Designing a nanobody against a DUF2283 domain-containing protein

The target, a DUF2283 domain-containing protein from the FCB group: MKVTYDQQTDTLSVILRNDVAVVDSDEEKQGVVLDYGEDGHLVSIEVLEASSWVTDATHVDFERTGQ

The starting nanobody, numbered sequentially along the chain: QVQLVESGGGLVQAGGSLRLSCAASGRTSGLRATGWFRQAPGKEREIVGAILLANGLTYYADSVRGRVTISRDYAQNTVYLQMNSLKPEDTAVYYCAAMSRIGRYRLSNPDGVDYWGQGTQVTVSS

Predicted structure:
Amino acid sequence: MKVTYDQQTDTLSVILRNDVAVVDSDEEKQGVVLDYGEDGHLVSIEVLEASSWVTDATHVDFERTGQ
Amino acid sequence: QVQLVESGGGLVQAGGSLRLSCAASGRTSGLRATGWFRQAPGKEREIVGAILLANGLTYYADSVRGRVTISRDYAQNTVYLQMNSLKPEDTAVYYCAAMSRIGRYRLSNPDGVDYWGQGTQVTVSS
């Protein structure tokens, strides 16, 4: 899983599958774009205008929870 | 308003290579994807490939997969199409295309394109 922030587009991306081509995109909710592969499953999620919603786009905490 | 200007077309021998450039100007901050379509004489305009501008994820048509690469120069608002191992059937007018993203679109569907370049001729001789 890869997380990118592109300053030029102000877009945070979460890339779930980096070896699969994107064939469709859909902004189902304003500001959130879902990118799909040929199999109909998600490839990536884009958060538009990320500087308005993300506390610190240059920092990611990954934490496994559950118990 | 976005303007797209293609360059780099021309005549090339089969097996050769060309790099096409698409320079974008105007209100480019709203663009979500840039790509390349082509139209051979007597055929419908078809996708060659596309790139998502935010994260660099790509799509390539099966007819060109493995022979083309799309790349982006962030500093110049330019997208490149590197074409290798060219075949006579690659002869077409190549169009730069950009999508500014409203609603759902399929990257291969020309109806989702908001802006077109004027096109550049690529001719591959046998």

All structures and binding effects here are computed predictions, and none should be taken as a measurement.

1. We began with R101Y and Y105K in the binder's CDR3. R101 had formed a salt bridge with target E27, while Y105 lay against target S25 and shared a backbone hydrogen bond with it. With these mutations, the binder was predicted to bind more tightly, and it became the reference, the design to beat. Y101 packed on target V33, and K105 kept the backbone bond. Trading a salt bridge for a hydrophobic contact may have helped, but the step did not separate the two mutations.

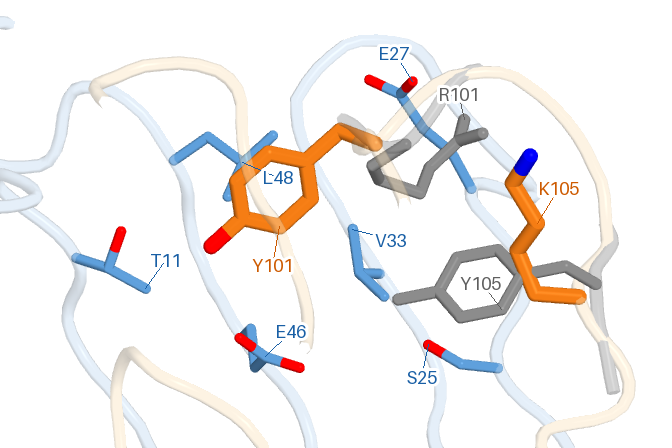
R101Y and Y105K near target S25, E27 and V33, with old side chains in gray, new ones in orange and target residues in blue. Dashes in these pictures mark polar contacts in a single prediction; the text goes by what most predictions agree on, which may be fewer bonds.

2. Next came L52F and L57R in CDR2. L52 had rested on target V22 and D35, and L57 on target I15 and V22. The predicted verdict was strongly destabilizing for binding, so the reference stood. The complex could not be placed with confidence, leaving no new contacts to read. A bulky ring and a charged side chain may together have been too much for this largely hydrophobic patch.

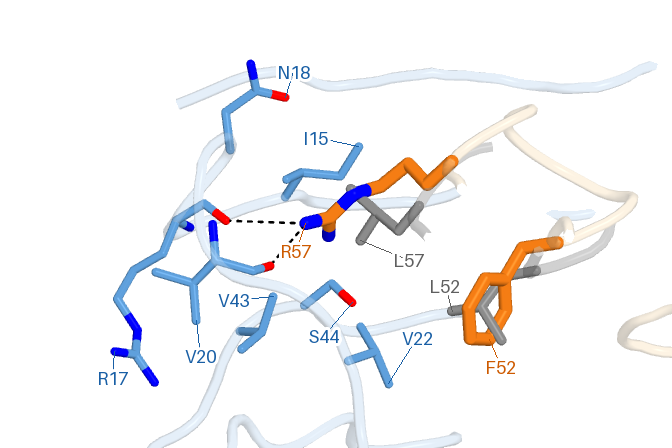
L52F and L57R beside target I15, V22 and V43.

3. This step combined L57D in CDR2 with R106Q in CDR3. L57 had covered target I15 and V22, while R106 packed on target V23 and D24 and formed salt bridges with D24 and E38. Against the target, the pair made for a far worse predicted binder and was dropped. No reliable arrangement emerged. Putting a carboxylate against hydrophobic residues could be costly, as could removing a positive charge beside acidic ones.

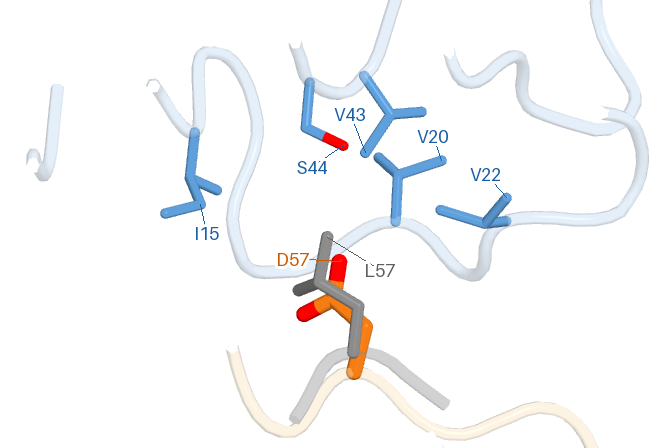
L57D with target I15, V20 and V22.

4. We then tried L57R with K105R. L57 had sat on target I15 and V22, and K105 bonded to target S25 through the backbone. Predicted binding after these mutations was weaker, and the reference stayed. R105 kept the backbone bond. R57 still touched I15 but left V22, reaching target N18 and hydrogen bonding to the backbone of R17, N18 and V20. Binder R32 gained a salt bridge with target E27, while L52 lost target D35 and Y101 lost target V33. The new polar bonds apparently did not repay the lost packing.

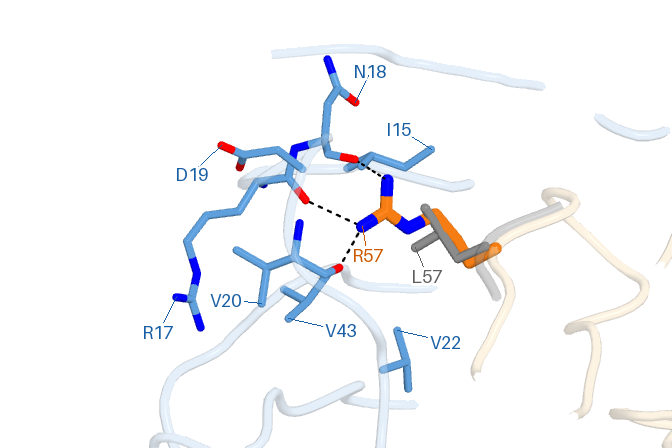
L57R among target I15, R17, N18, V20 and V22.

5. This step paired N55D in CDR2 with R104T in CDR3. N55 had packed against target S13 and hydrogen bonded to it, and R104 lay on target D26. When the pair was modeled, the complex was greatly destabilized, and we kept neither mutation. The binding geometry was too uncertain to interpret. Both changes made the binder more negative toward an acidic surface, which offered one possible explanation.

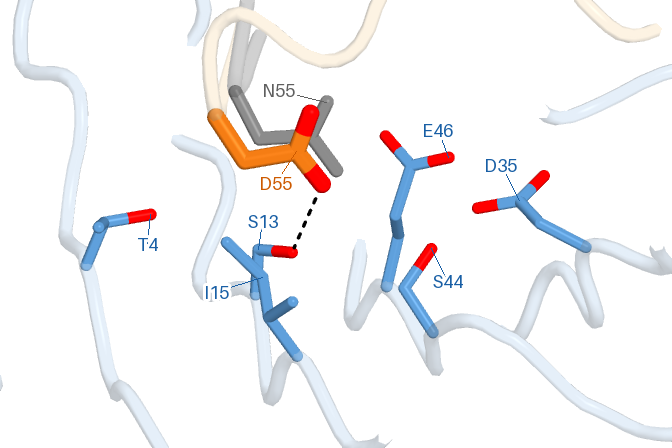
N55D near target S13, I15, D35 and E46.

6. R106N changed the CDR3 arginine that touched target V23 and D24 and paired with the charges of D24 and E38. With R106N, the binder appeared in the model to bind less tightly, so arginine stayed. The prediction settled on no trustworthy complex. Asparagine is short and neutral, so the loss probably reflected missing reach, missing charge or both.

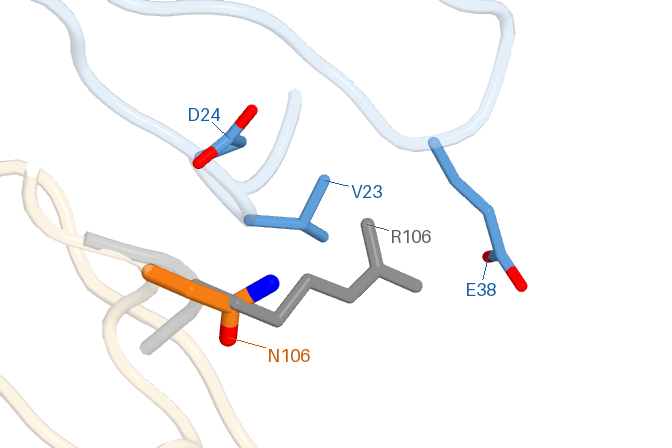
R106N with target V23, D24 and E38.

7. Here L52V and Y59A shortened two CDR2 side chains. L52 had contacted target V22 and D35, and Y59 had covered target V22 and V23. The computed verdict was destabilizing for binding, leaving the reference in place. V52 reached only V22, and A59 merely grazed target A21 and V22. Less hydrophobic surface was probably buried, though we could not divide the cost between the mutations.

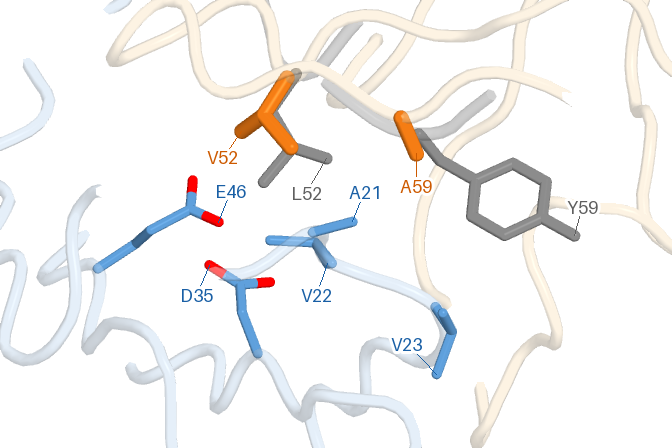
L52V and Y59A around target A21, V22, V23 and D35.

8. Back in CDR3, we made I102G and L107Y. I102 had no lasting contact with the target, whereas L107 packed on target V22 and V23 and shared a backbone hydrogen bond with V23. These mutations made for a better predicted binder, which became the reference. The G102 backbone bonded to target E27. Y107 preserved the leucine's contacts, extended over target D24 and S25, and hydrogen bonded to S25, although binder L52 lost target D35. Glycine may have let the loop approach more closely while tyrosine covered more of the strand, but neither was tested alone.

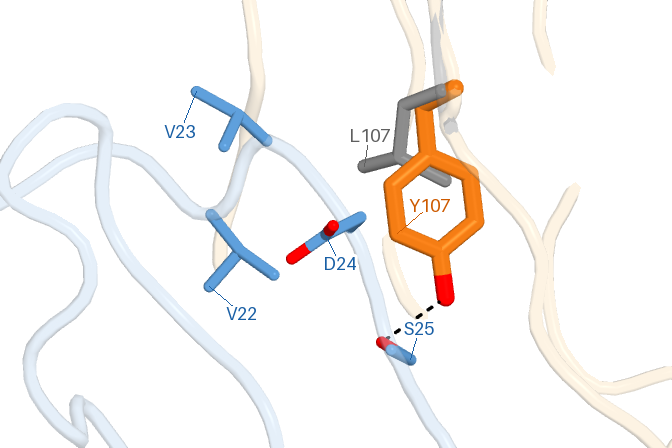
L107Y alongside target V22, V23, D24 and S25.

9. The next mutations were Y59F in CDR2 and R104K in CDR3. Y59 had packed on target V22 and V23, while R104 lay on target D26 and formed a salt bridge with target D24. Binding was predicted to be weaker, and the pair was set aside. F59 kept the same packing partners, and K104 kept D26 but lost the salt bridge. Either that bridge or the tyrosine hydroxyl might have mattered, and this step alone could not tell us which.

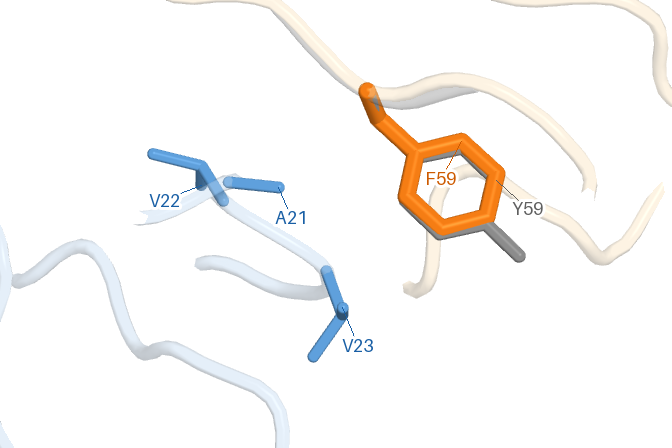
Y59F beside target A21, V22 and V23.

10. In CDR1 we made R32L. The arginine had packed on target S25 and formed a salt bridge with target E27. When R32L was modeled, the complex was stabilized, giving us a new reference. L32 kept the S25 contact without the bridge. Elsewhere, binder L52 regained target D35, framework R72 formed a salt bridge with target D6, and Y101 hydrogen bonded to target E46, while binder Y74 let go of target D6 and Q8. The smaller side chain may have allowed the surrounding interface to settle more favorably.

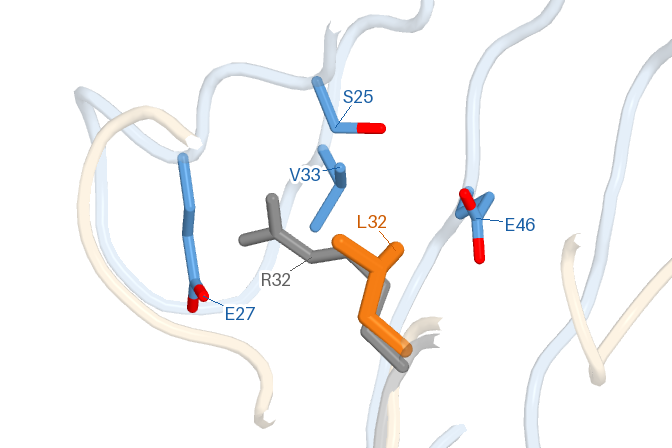
R32L near target S25, E27, V33 and E46.

11. L52H replaced the CDR2 leucine lying on target V22 and D35. With L52H, the binder was predicted to bind far less tightly, so leucine remained. No dependable binding position was found. A rigid, polar ring was presumably a poor substitute for a flexible hydrocarbon side chain next to V22.

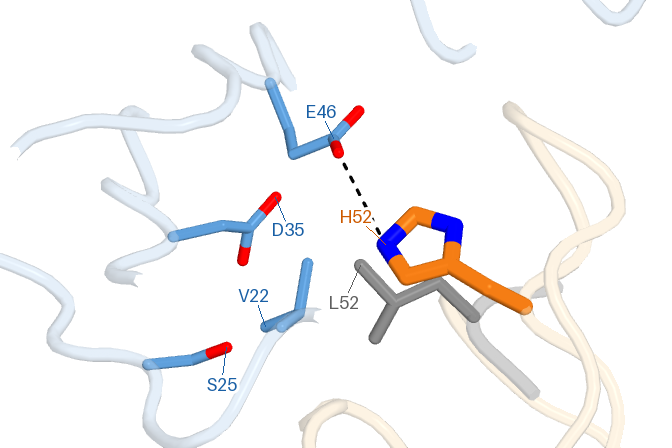
L52H with target V22, D35 and E46.

12. L57V shortened the CDR2 side chain spanning target I15 and V22. The predicted verdict was strongly destabilizing, and the reference held. V57 still touched both partners, although binder Y107 lost a hydrogen bond to the backbone of target D24. These contacts did not explain so large a drop. Valine is shorter and branches closer to the backbone, so it may have filled the space less well.

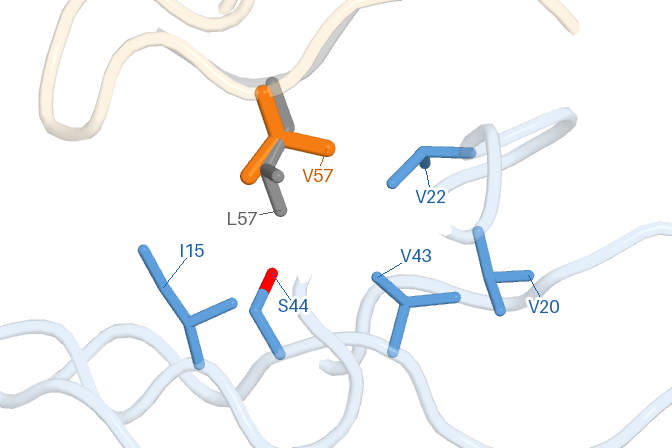
L57V near target I15, V22 and V43.

13. We next made N55I in CDR2, where the asparagine had hydrogen bonded to target S13 and packed on S13 and I15. N55I made for a much worse binder in the prediction and was discarded. I55 touched only I15. Binder L57 lost I15, and R72 lost its bonds to target D6 and Q8, while Y74 gained contact with Q8. The neutral amide probably suited S13 and helped position its neighbors, which also fitted the result when N55D was paired with R104T.

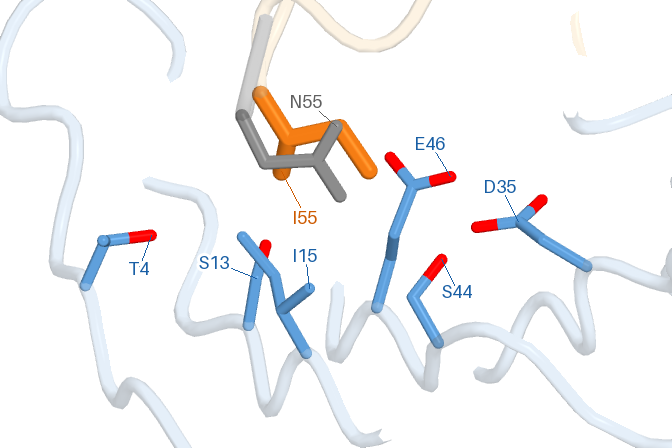
N55I beside target S13 and I15.

14. This step combined L52H and L57V, replacing the leucines that shared target V22 and reached target D35 and I15, respectively. Computed binding was far weaker, and the reference was unchanged. The binder shifted on the target. H52 touched V22 and bonded to target E46, while V57 moved to target D19 and A21. New contacts appeared in CDR1, including a salt bridge from binder R27 to target E49, but L32, A54 and N55 lost their links to target S25, T11 and S13. The leucines seemed to help hold the binder in register.

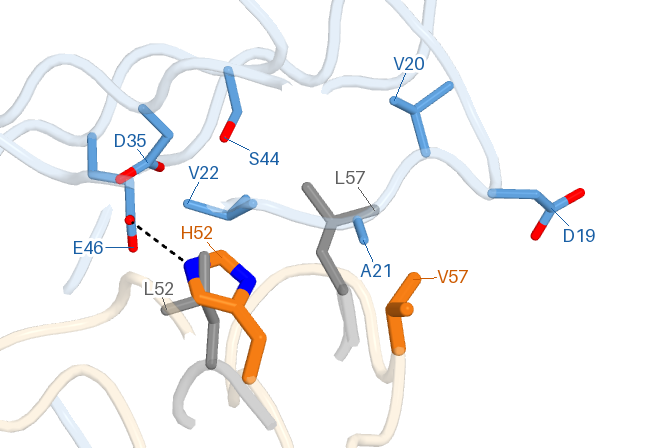
L52H and L57V with target D19, A21, V22 and E46.

15. L52K put lysine where leucine had packed on target V22 and D35. When it was modeled, the complex was destabilized, so we kept leucine. K52 retained both contacts and added salt bridges with target D35 and E46. Binder Y74 returned to target D6 and Q8, but R72 lost its bridge to D6, and Y107 lost its packing on target S25 and its bond to the D24 backbone. Lysine's hydrocarbon stem may have partly imitated leucine, while its charge pairs failed to offset the disturbance nearby.

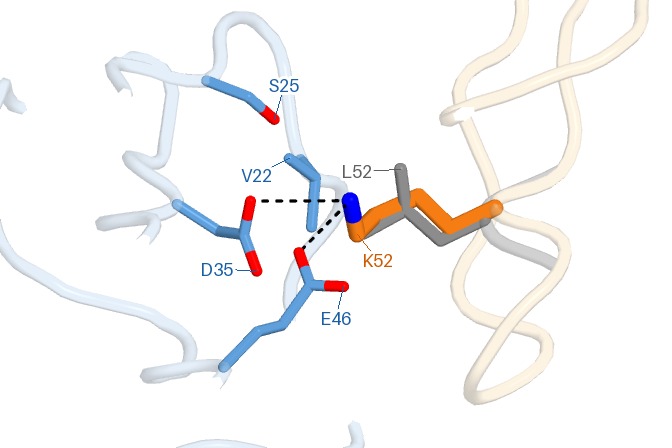
L52K among target V22, D35 and E46.

16. L57I exchanged the leucine on target I15 and V22 for its isomer. With L57I, the binder was expected to bind less tightly, and the mutation was dropped. I57 kept both partners and binder Y74 gained contact with target D6, but Y107 again loosened from target D24 and S25. Isoleucine cost less than valine had, suggesting that both size and branching mattered here.

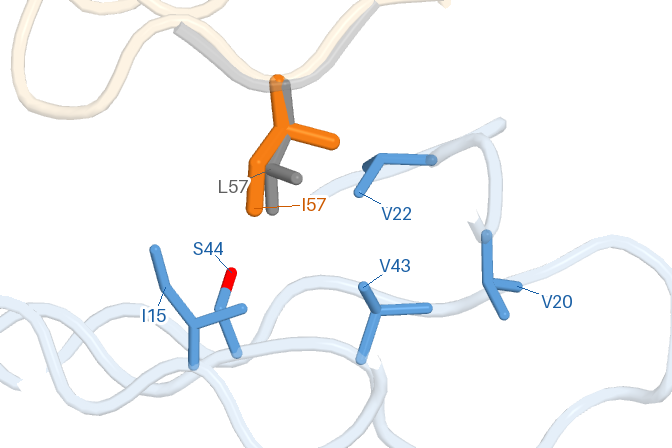
L57I with target I15, V22 and V43.

17. We then paired L57V with its CDR2 neighbor T58A. L57 had packed on target I15 and V22, and T58 shared a backbone hydrogen bond with V22. The modeled verdict was strongly destabilizing, so the reference stood. V57 kept its partners, but A58 only brushed target A21 and V22. Binder Y59 lost V22, and Y107 lost its bond to the target D24 backbone. CDR2 may have lifted from the surface, but since L57V alone was already very costly, the role of T58A remained unclear.

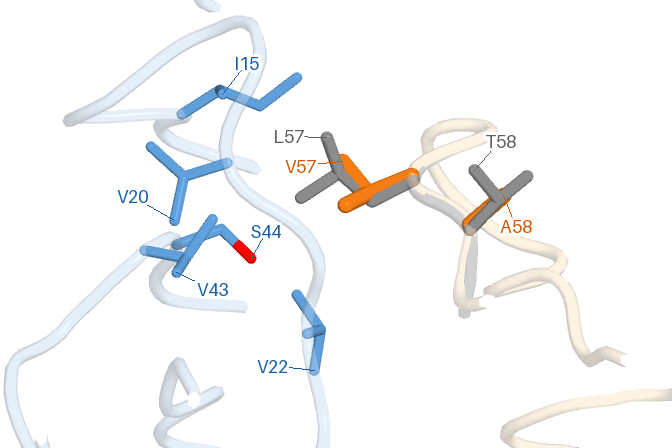
L57V and T58A near target I15, V20 and V22.

18. R104K was now made alone, at the CDR3 arginine that packed on target D26 and formed a salt bridge with target D24. It made for an essentially unchanged predicted binder, and the reference was retained. K104 stayed on D26 without the bridge, which therefore seemed dispensable with lysine in place. This pointed toward Y59F as the cost in step 9, although the reference had changed since then.

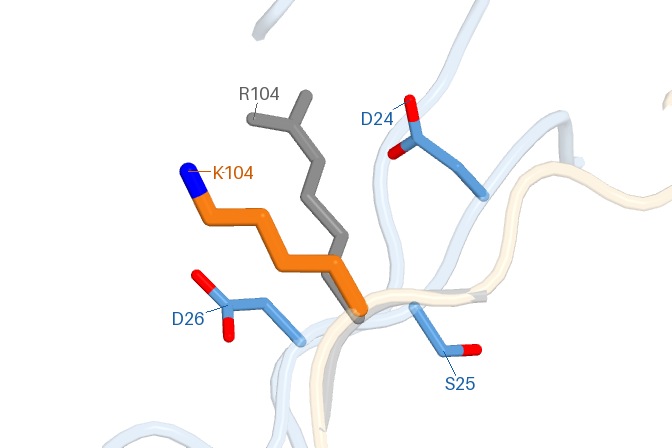
R104K beside target D24, S25 and D26.

19. L52N placed a small amide where leucine had contacted target V22 and D35. Predicted binding after L52N was much weaker, and it was not carried forward. N52 hydrogen bonded to target E46 but no longer packed on either partner, and the binder moved. Its L32 left target S25 for L48, and R72 lost target D6 and Q8, while A54 reached target T9 and G103 bonded to target E27. A polar bond again seemed unable to replace the leucine's fit.

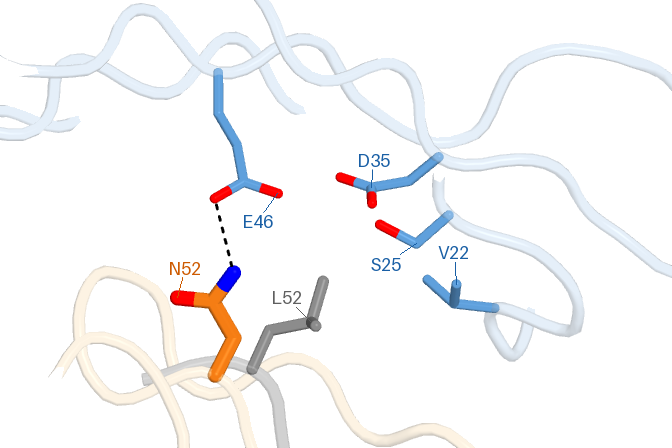
L52N with target V22, D35 and E46.

The best design was thus the reference from step 10, carrying R32L, R101Y, I102G, Y105K and L107Y. It was predicted to bind far better than the starting nanobody, with moderate confidence in the modeled interface.

Its sequence: QVQLVESGGGLVQAGGSLRLSCAASGRTSGLLATGWFRQAPGKEREIVGAILLANGLTYYADSVRGRVTISRDYAQNTVYLQMNSLKPEDTAVYYCAAMSYGGRKRYSNPDGVDYWGQGTQVTVSS

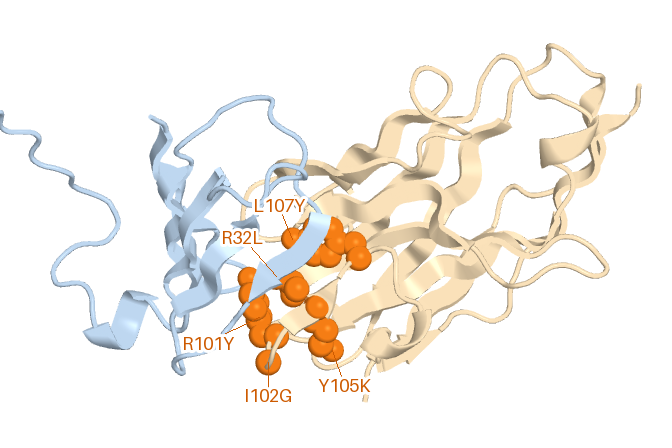
The whole final complex, with the target in pale blue, the binder in pale orange and side chains that differ from the start as orange spheres.

So what did this target want? The predictions favored a binder running along target V22 to E27, held by backbone hydrogen bonds from T58, G102, G103, K105 and Y107. Around target I15, V22 and V23, they favored leucines at binder positions 52 and 57 and probably tyrosine at 59, with the neutral amide of N55 facing target S13.

In CDR3, the favored combination had Y101 on target V33, L48 and E46, glycine at 102, and Y107 spread along the strand, though these arrived in paired mutations. Near the acidic D24 and D26, the predictions favored arginine at 106 and accepted arginine or lysine at 104. Leucine was preferred to arginine at 32, and framework R72 linked to target D6 and Q8. The predictions argued against reshaping either CDR2 leucine, even conservatively, against making position 55 hydrophobic, and against giving up close packing merely to add a salt bridge or hydrogen bond.